Refining a nanobody against a helix-turn-helix protein from Anaerotruncus colihominis

The target is a helix-turn-helix protein from Anaerotruncus colihominis, possibly one domain of a longer chain.

Target sequence: MKCDESKFILACNLLEYRLDKHLSQEEMAFRIDLSVTSYAEIERAQVHTNLEILDYISRATGLSPAQLLTPLCQNAPVVSSK

Starting nanobody: QVQLVESGGGLVQAGGSLRLSCAVSGRTDDISAYGWFRQAPGKEREFVATIRRRTGATLYADSVKGRFTISRDTAKNMVFLQMNSLKIEDTALYYCAVGSSGLSGPVYSPEEYAYWGQGTQVTVSS

The two are predicted to dock like this:
């Protein structure tokens, strides 16, 4: 399984973290200090995020930026080449 | 280094409303979230609601959703809890709390909040 774009790698890692911790998207968004809509877009790999938001995610999850951008998941979404 | 003073508690009939206020003073520039908790006699401290300072994003305990509204005034460092449709089971000592930018665990856990007020009593009678 390839996760060869950073937004898909991040989305996979966030989904895995959230499900492992038994959190709703609403609670994840609150912990990161984002709107639920903004968080959901990131978790669905629909947007590119920025380094500032990555730092908020890192602080909220305890995962370093490097960990957040390292493929961990065999279930990662397949990246469309379009 | 942060002080919190709650006010607005009192005795109210079931179905009534109260508005709690919390004034936050001291070193407030590291505050990332405000929270309300409550504790009934003989029970552990229970999460009620929390609001982010920057975005205003909120979370509520299921038992108070649709009845309670948390809000804040960041310029005055105040947080509020509007409590409507009060029930006897809402009777408790209500605490205001603040969490820093290092808020890293479950936001409904008291351990995530570094500073606490003394509490204000809310008593709901039938």
């Amino acid at each position: 399984m390839k996760c060869d774009e950073s937004k898909f790698i991040l989305a996979c890692n966030l989904l895995e973290y959230r499900l492992d911790k038994h959190l709703s998207q609403e609670e994840m968004a609150f912990r990161i200090d984002l709107s639920v809509t903004s968080y959901a877009e990131i978790e669905r790999a629909q947007v590119h995020t920025n380094l500032e938001i990555l730092d908020y995610i890192s602080r909220a999850t305890g995962l370093s930026p490097a960990q957040l951008l390292t493929p961990l998941c065999q279930n990662a979404p397949v990246v469309s080449s379009k | 280094q942060v002080q919190l003073v709650e006010s607005g508690g009192g005795l109210v009939q079931a179905g009534g409303s109260l508005r709690l206020s919390c004034a936050v003073s001291g070193r407030t520039d590291d505050i990332s979230a405000y929270g309300w908790f409550r504790q009934a006699p003989g029970k552990e401290r229970e999460f009620v609601a929390t609001i982010r300072r920057r975005t205003g994003a909120t979370l509520y305990a299921d038992s108070v959703k649709g009845r309670f509204t948390i809000s804040r005034d960041t310029a005055k460092n105040m947080v509020f809890l509007q409590m409507n449709s009060l029930k006897i089971e809402d009777t408790a000592l209500y605490y205001c709390a603040v969490g820093s930018s290092g808020l890293s665990g479950p936001v409904y856990s008291p351990e995530e909040y570094a500073y606490w007020g003394q509490g204000t009593q809310v008593t709901v009678s039938s």

Residues are numbered sequentially along each chain, not by an antibody scheme. All structures and outcomes here come from computation, and none has been measured.

The starting nanobody sits against a target helix bearing Glu26, Glu27, Phe30 and Arg31, and the following loop, which holds Asp33. In the binder's CDR2, Thr50, Arg52 and Leu59 pack on the target's Phe30, while Arg52, Arg54 and Thr55 meet its Asp33. From CDR3, Val107 lies against Phe30 and Tyr108 against Glu27. Each step makes replacements in the nanobody and compares the result with the parent, the best design so far.

Step 1. The predicted effect of Thr50→Gly and Arg54→Trp, both in CDR2, is severely detrimental. In the parent, Thr50 packs on the target's Phe30, while Arg54 forms a salt bridge with Asp33 and hydrogen bonds to its backbone and to Tyr56. The variant has no reliable placement on the target. Glycine removes a packing surface and tryptophan removes a positive charge, so either could be responsible.

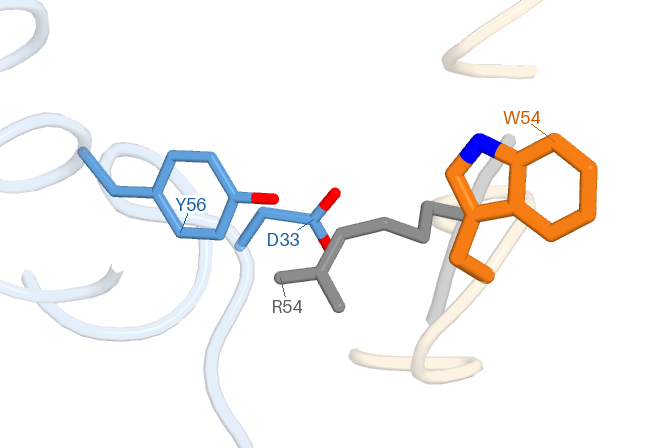
Arg54→Trp is shown near Asp33 and Tyr56, with the old side chain in gray, the new one in orange and target residues in blue. The close-ups each come from a single predicted structure, whose polar contacts are dashed; the description keeps to bonds found in a majority of the models.

Step 2. With Gly102→Ile in CDR3, modelled binding is about the same as for the parent. Neither residue makes a lasting contact with the target, so the added hydrophobic bulk apparently has nothing to pack against. The parent stays.

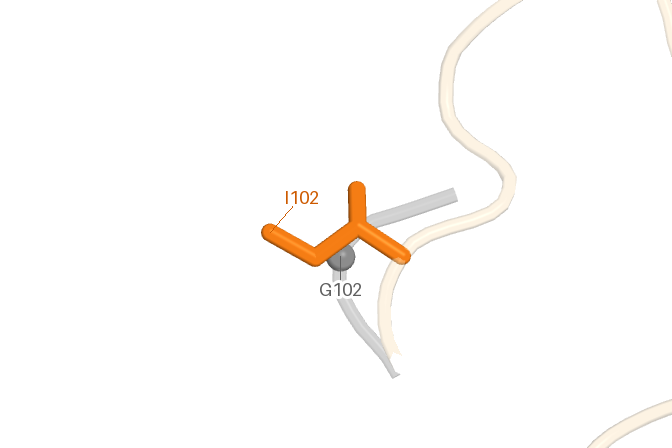
Gly102→Ile is shown with no target residue close enough to be drawn.

Step 3. The Leu59→Gly variant's predicted affinity decreases. This CDR2 leucine lies across the target's Glu26, Glu27 and Phe30, whereas glycine only grazes Phe30. The nanobody shifts, bringing Thr55 against the target's Leu34 and adding backbone hydrogen bonds to Asp33, but Arg54 loses its salt bridge. Leucine thus seems to help position the whole loop, and it is retained.

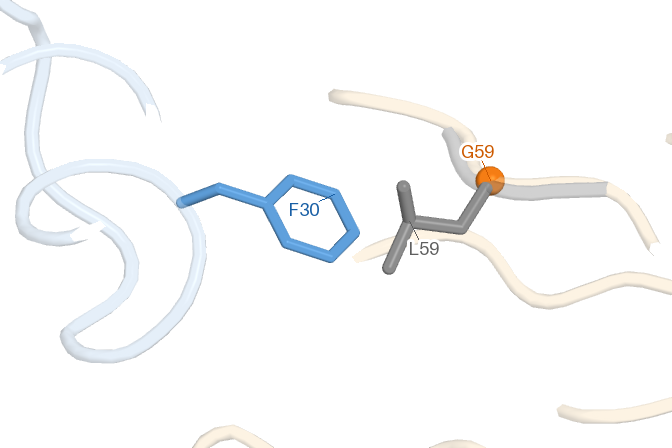
Leu59→Gly is shown beside the target's Phe30, with the old binder laid onto the new pose.

Step 4. The computed effect of Ile51→Val in CDR2 and Val107→Pro in CDR3 is favorable. Position 51 only brushes the target's Phe30 with either side chain. Val107 packs on Phe30, and proline keeps that contact while also reaching Glu27. Its ring may fit the helix surface better and stiffen CDR3, though this pair alone cannot assign the credit. The variant becomes the parent.

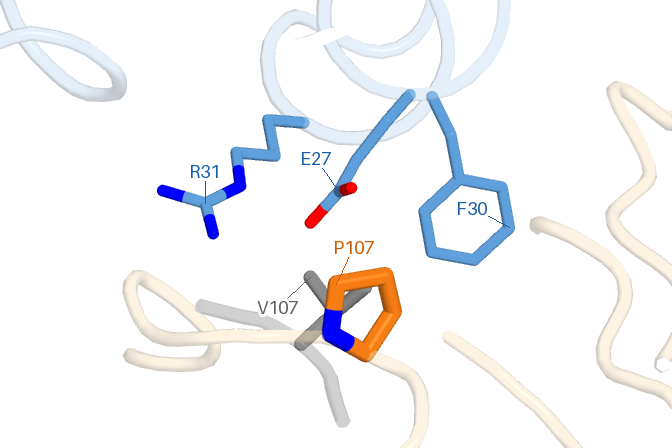
Val107→Pro is shown with the target's Glu27, Phe30 and Arg31.

Step 5. With Arg52→Met and Thr55→Met in CDR2, binding is predicted to be far weaker than for the parent. Arg52 packs on the target's Phe30 and Asp33 and hydrogen bonds to the backbone of Phe30 and Arg31, while Thr55 hydrogen bonds to Asp33. Methionine can pack but cannot donate these bonds, which may be why no convincing complex emerges. Both replacements are dropped.

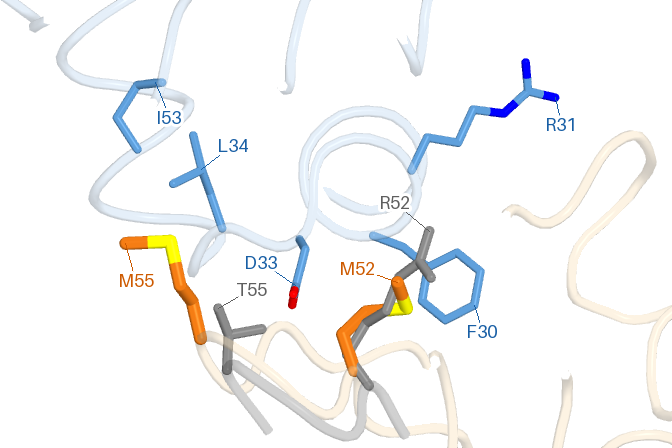
Arg52→Met and Thr55→Met are shown near the target's Phe30, Arg31, Asp33 and Leu34.

Step 6. The variant with Thr50→Gln in CDR2 and Tyr108→Lys in CDR3 loses much of its predicted affinity. Thr50 rests on the target's Phe30, and Tyr108 by now only skims Glu27. The variant's position on the target is uncertain. A longer glutamine might crowd Phe30, or lysine might disturb CDR3, but the two effects cannot be separated. The parent stands.

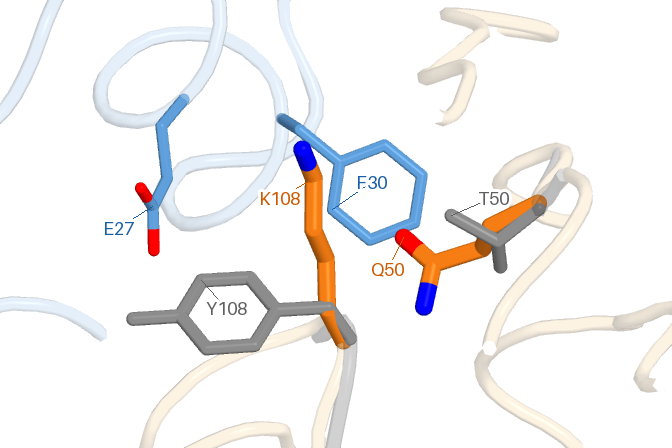
Thr50→Gln and Tyr108→Lys are shown near the target's Glu27 and Phe30, with the variant laid onto the earlier design's pose.

Step 7. The modelled effect of Leu59→Val and the CDR3 replacement Gly105→Ser is strongly detrimental. Valine keeps leucine's contact with the target's Phe30 but loses Glu26 and Glu27. Position 105, formerly just grazing Arg31, now packs on Phe30. The nanobody shifts much as in step 3: Thr50 leaves Phe30, and the salt bridges from Arg54 to Asp33 and from the binder's Lys65 to Glu26 break. The resemblance suggests that shortening residue 59 contributes, although serine may too. Neither is kept.

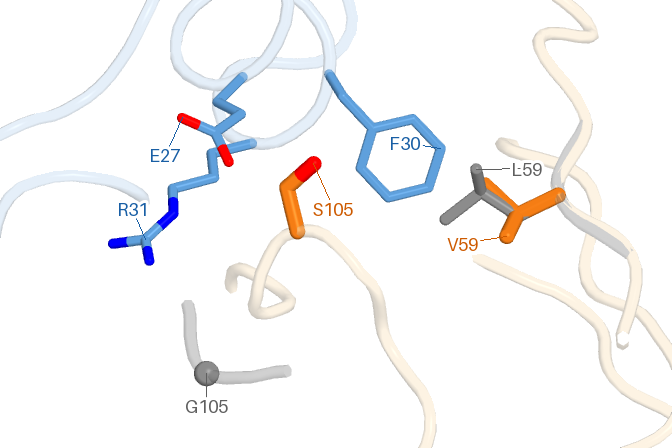
Leu59→Val and Gly105→Ser are shown with the target's Glu27, Phe30 and Arg31, the old binder laid onto the new pose.

Step 8. With Val51→Ile, expected binding is about as strong as for the parent. Both residues make only glancing contact with the target's Phe30. Because this undoes half of step 4 at no evident cost, it points to Pro107 as the source of that gain. The parent keeps Val51.

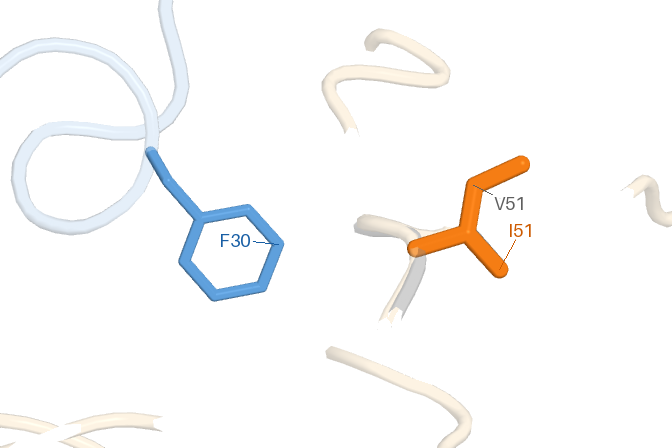
Val51→Ile is shown near the target's Phe30.

Step 9. The Arg54→Leu and Gly105→Ser variant's computed affinity falls sharply. Leucine offers neither the charge nor the side-chain hydrogen bonds that Arg54 brings to the target's Asp33 and Tyr56, and no dependable binding arrangement is found. Gly105 has little contact to lose, but serine there also featured in step 7 and may share the blame. The pair is discarded.

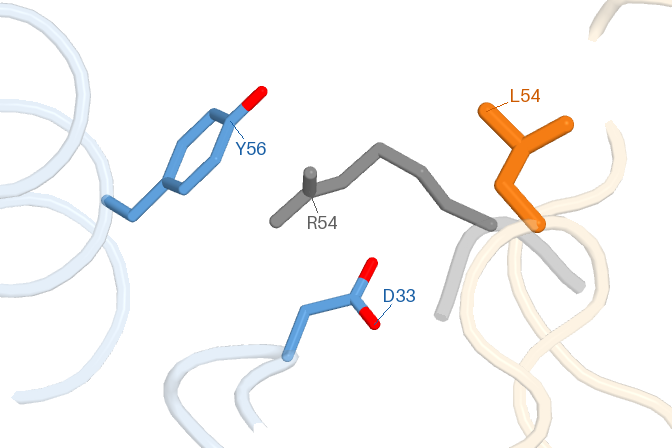
Arg54→Leu is shown near the target's Asp33 and Tyr56.

Step 10. The predicted effect of Arg54→Ser alone is highly detrimental. Serine still hydrogen bonds to the target's Asp33, but the salt bridge, the packing and the link to Tyr56 all disappear. Polarity alone therefore seems insufficient here, since arginine also supplies reach and positive charge. Arg54 stays.

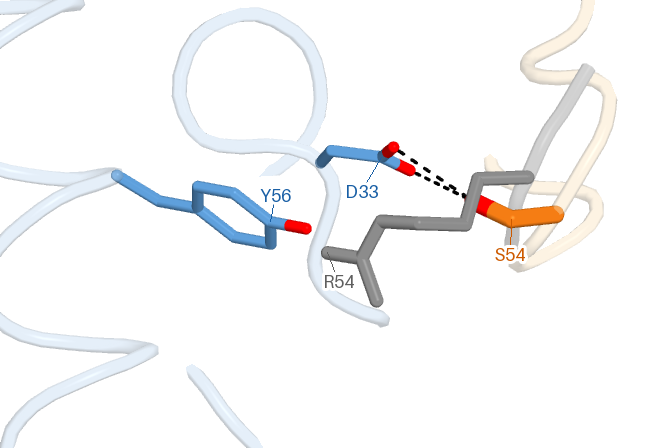
Arg54→Ser is shown with the target's Asp33 and Tyr56.

Step 11. With Arg52→Gln, modelled binding is much weaker than for the parent. The variant finds no trustworthy placement. Glutamine can donate hydrogen bonds, but it is shorter and neutral, and probably cannot match arginine's hold on the backbone of the target's Phe30 and Arg31. Carbonyls at the end of a helix are natural partners for a positive guanidinium group. The parent is unchanged.

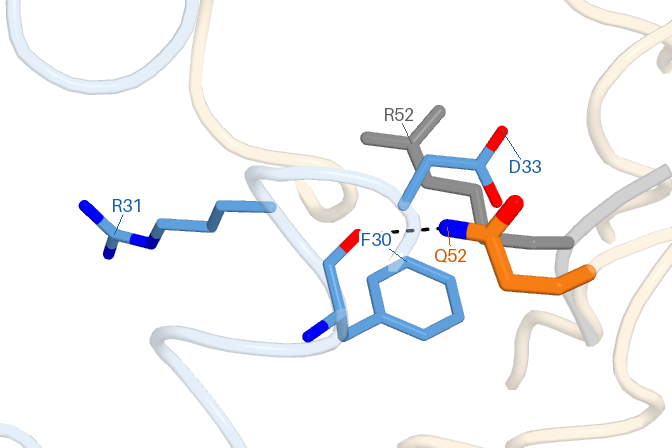
Arg52→Gln is shown near the target's Phe30, Arg31 and Asp33.

Step 12. The variant with Val51→Ile and the CDR3 replacement Pro110→Ala maintains its predicted affinity. Position 51 again only brushes the target's Phe30, and position 110 has no persistent target contact with either residue. Unlike Pro107, this proline lies outside the interface and appears dispensable. With nothing gained, the parent remains.

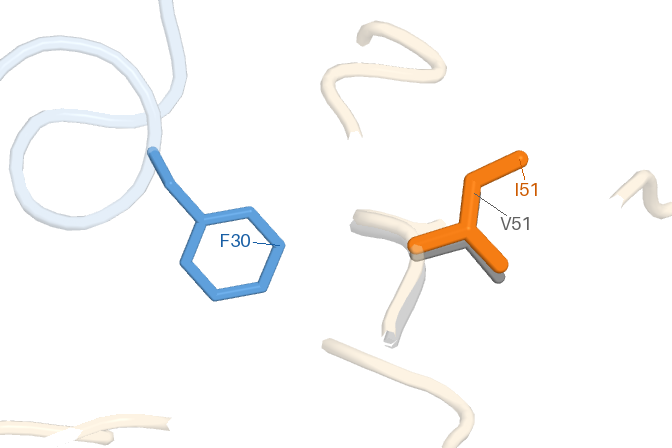
Val51→Ile is shown beside the target's Phe30.

Step 13. The computed effect of Arg52→Met alone is severely detrimental. Once more the nanobody has no credible position on the target. Methionine resembles arginine's hydrocarbon stem but lacks the charged tip that bonds to the backbone of Phe30 and Arg31. This replacement could account for step 5 by itself, leaving the importance of Thr55 open. Arg52 is kept.

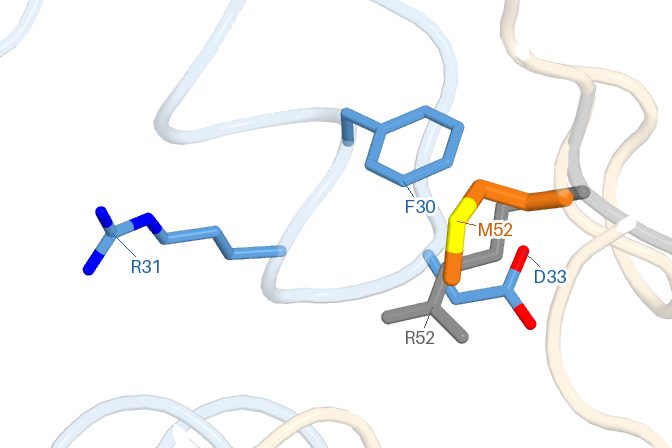
Arg52→Met is shown near the target's Phe30, Arg31 and Asp33, with the variant laid onto the earlier design's pose.

Step 14. With Ala57→Thr in CDR2, binding is predicted to be stronger than for the parent. Alanine only grazes the target's Phe30 and Leu34. Threonine packs on both, adds Ala29 and hydrogen bonds to the backbone of Leu34. Its methyl and hydroxyl groups seem well suited to a spot offering both nonpolar surface and exposed backbone. The gain comes despite losing the salt bridge between the binder's Lys65 and Glu26. This variant becomes the parent.

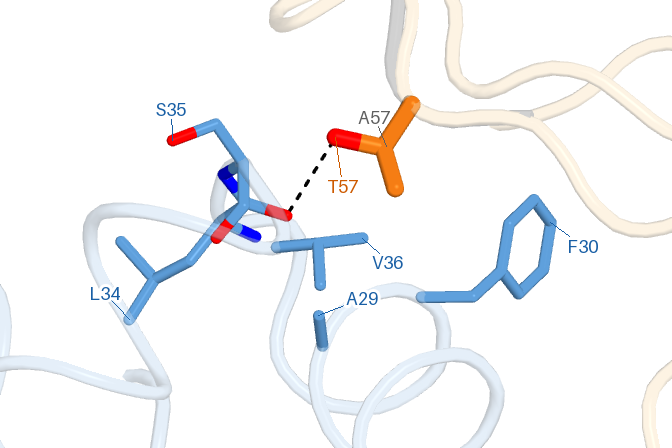
Ala57→Thr is shown with the target's Ala29, Phe30, Leu34, Ser35 and Val36.

Step 15. The Val51→Leu and Leu59→Ser variant's expected affinity decreases greatly. Leu51 loses even the faint contact with the target's Phe30, and Ser59 keeps Phe30 but gives up Glu26 and Glu27. Thr57 loses its hold on Ala29 and its bond to Leu34, and Arg54 its bond to Tyr56. New packing by the binder's Pro106 on Arg31 and Tyr108 on Phe30 evidently does not compensate. Either replacement may have unsettled CDR2, and neither is carried forward.

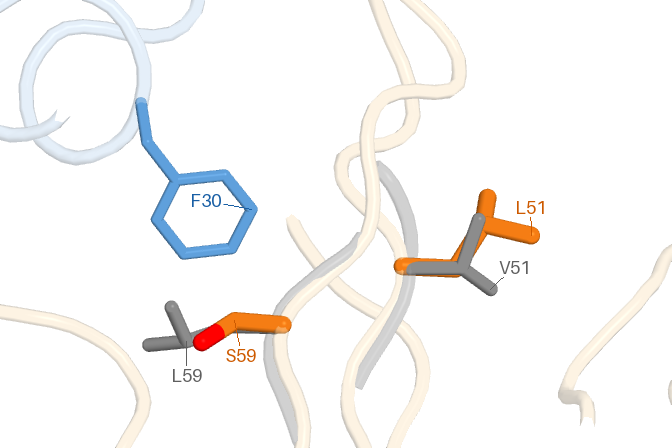
Leu59→Ser and Val51→Leu are shown near the target's Phe30, with the old binder laid onto the new pose.

Step 16. The modelled effect of Leu59→Thr and the CDR3 replacement Ser104→Glu is strongly detrimental. Ser104 lightly touches the target's Arg31, Arg59 and Ala60, so glutamate could in principle find a positive partner, yet no reliable complex forms. Threonine probably covers less of the helix than leucine, as the other short residues did, but glutamate's share is unknown. The parent stays.

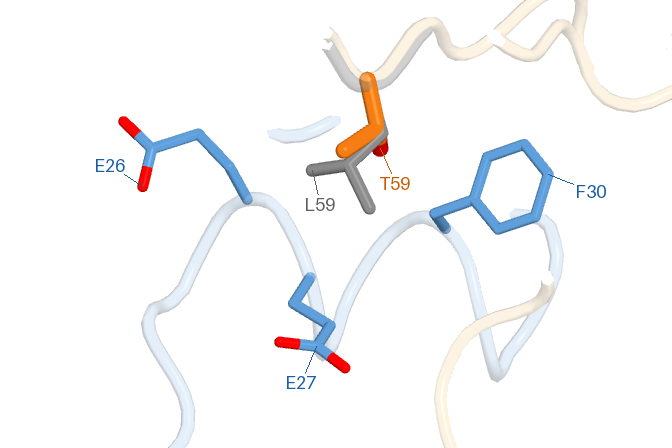
Leu59→Thr is shown near the target's Glu26, Glu27 and Phe30, with the variant laid onto the earlier design's pose.

Step 17. With Arg52→His and the CDR3 replacement Pro106→Tyr, predicted binding is far weaker than for the parent. The variant cannot be placed with any certainty. Histidine is shorter than arginine and mostly uncharged, so it probably cannot keep the bonds to the target's backbone. Pro106 only skims Arg31, though tyrosine could reshape CDR3. Both are set aside.

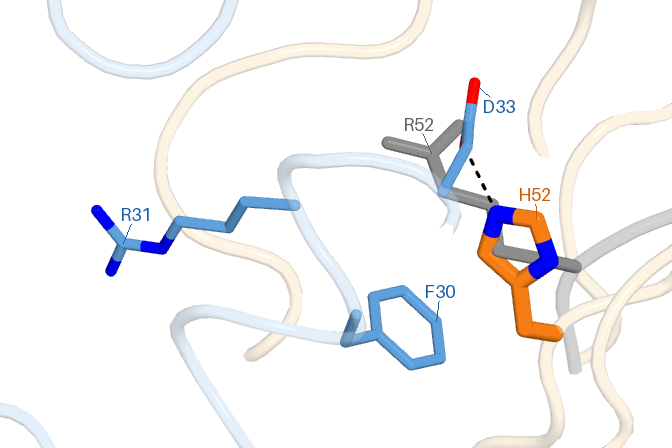
Arg52→His is shown near the target's Phe30, Arg31 and Asp33.

Step 18. The Arg54→Gln variant's computed affinity decreases. Glutamine just brushes the target's Asp33, with no salt bridge and no bond to Tyr56, again suggesting a need for a long, positive side chain. The loss is smaller than with serine in step 10, but the parents differ, and the contacts do not explain the gap. Arg54 remains.

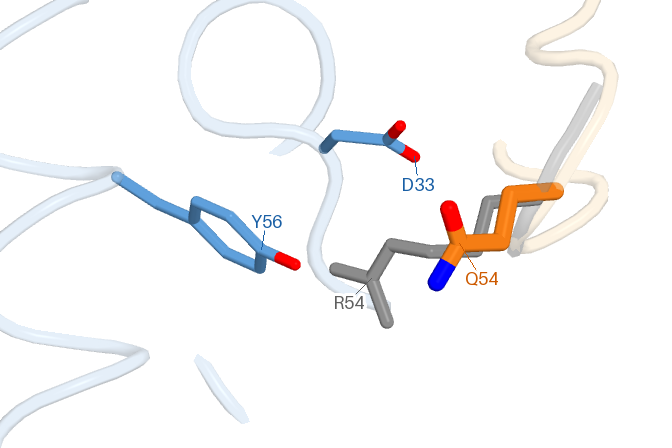
Arg54→Gln is shown with the target's Asp33 and Tyr56.

The best design is that of step 14, carrying Ile51→Val, Ala57→Thr and Val107→Pro. It is predicted to bind far better than the starting nanobody, with a confidently modelled interface.

Final sequence: QVQLVESGGGLVQAGGSLRLSCAVSGRTDDISAYGWFRQAPGKEREFVATVRRRTGTTLYADSVKGRFTISRDTAKNMVFLQMNSLKIEDTALYYCAVGSSGLSGPPYSPEEYAYWGQGTQVTVSS

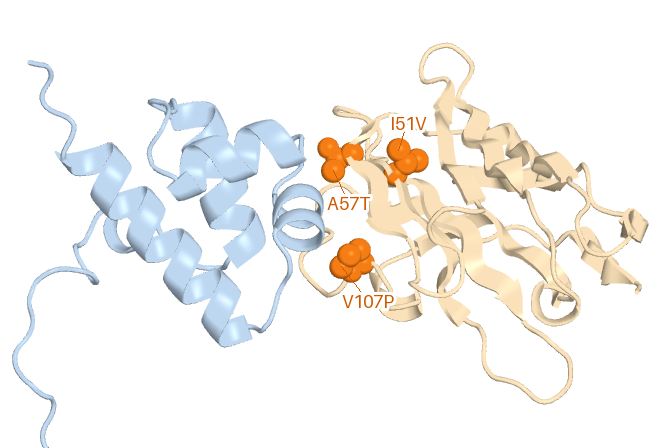
The whole final complex is shown with the target in pale blue, the binder in pale orange and the side chains that differ from the start as orange spheres.

The predictions favor a binder that surrounds the target's Phe30 and anchors itself at Asp33. They call for arginine at binder position 52, bonding to the backbone of Phe30 and Arg31, and at 54, pairing with Asp33 and reaching Tyr56. Around Phe30, they favor a leucine-sized hydrophobic residue at 59, a compact proline at 107 that in the final design also meets Glu27 and Arg31, and a threonine at 57 that both packs and bonds to the backbone of Leu34. Thr50 and Thr55 make useful-looking contacts, but neither is tested alone.

The changes to avoid, by these predictions, are neutral substitutes for either arginine and shorter side chains at 59. Swapping valine and isoleucine at 51, or making the replacements tried at 102 and 110, away from the target, is expected to change little.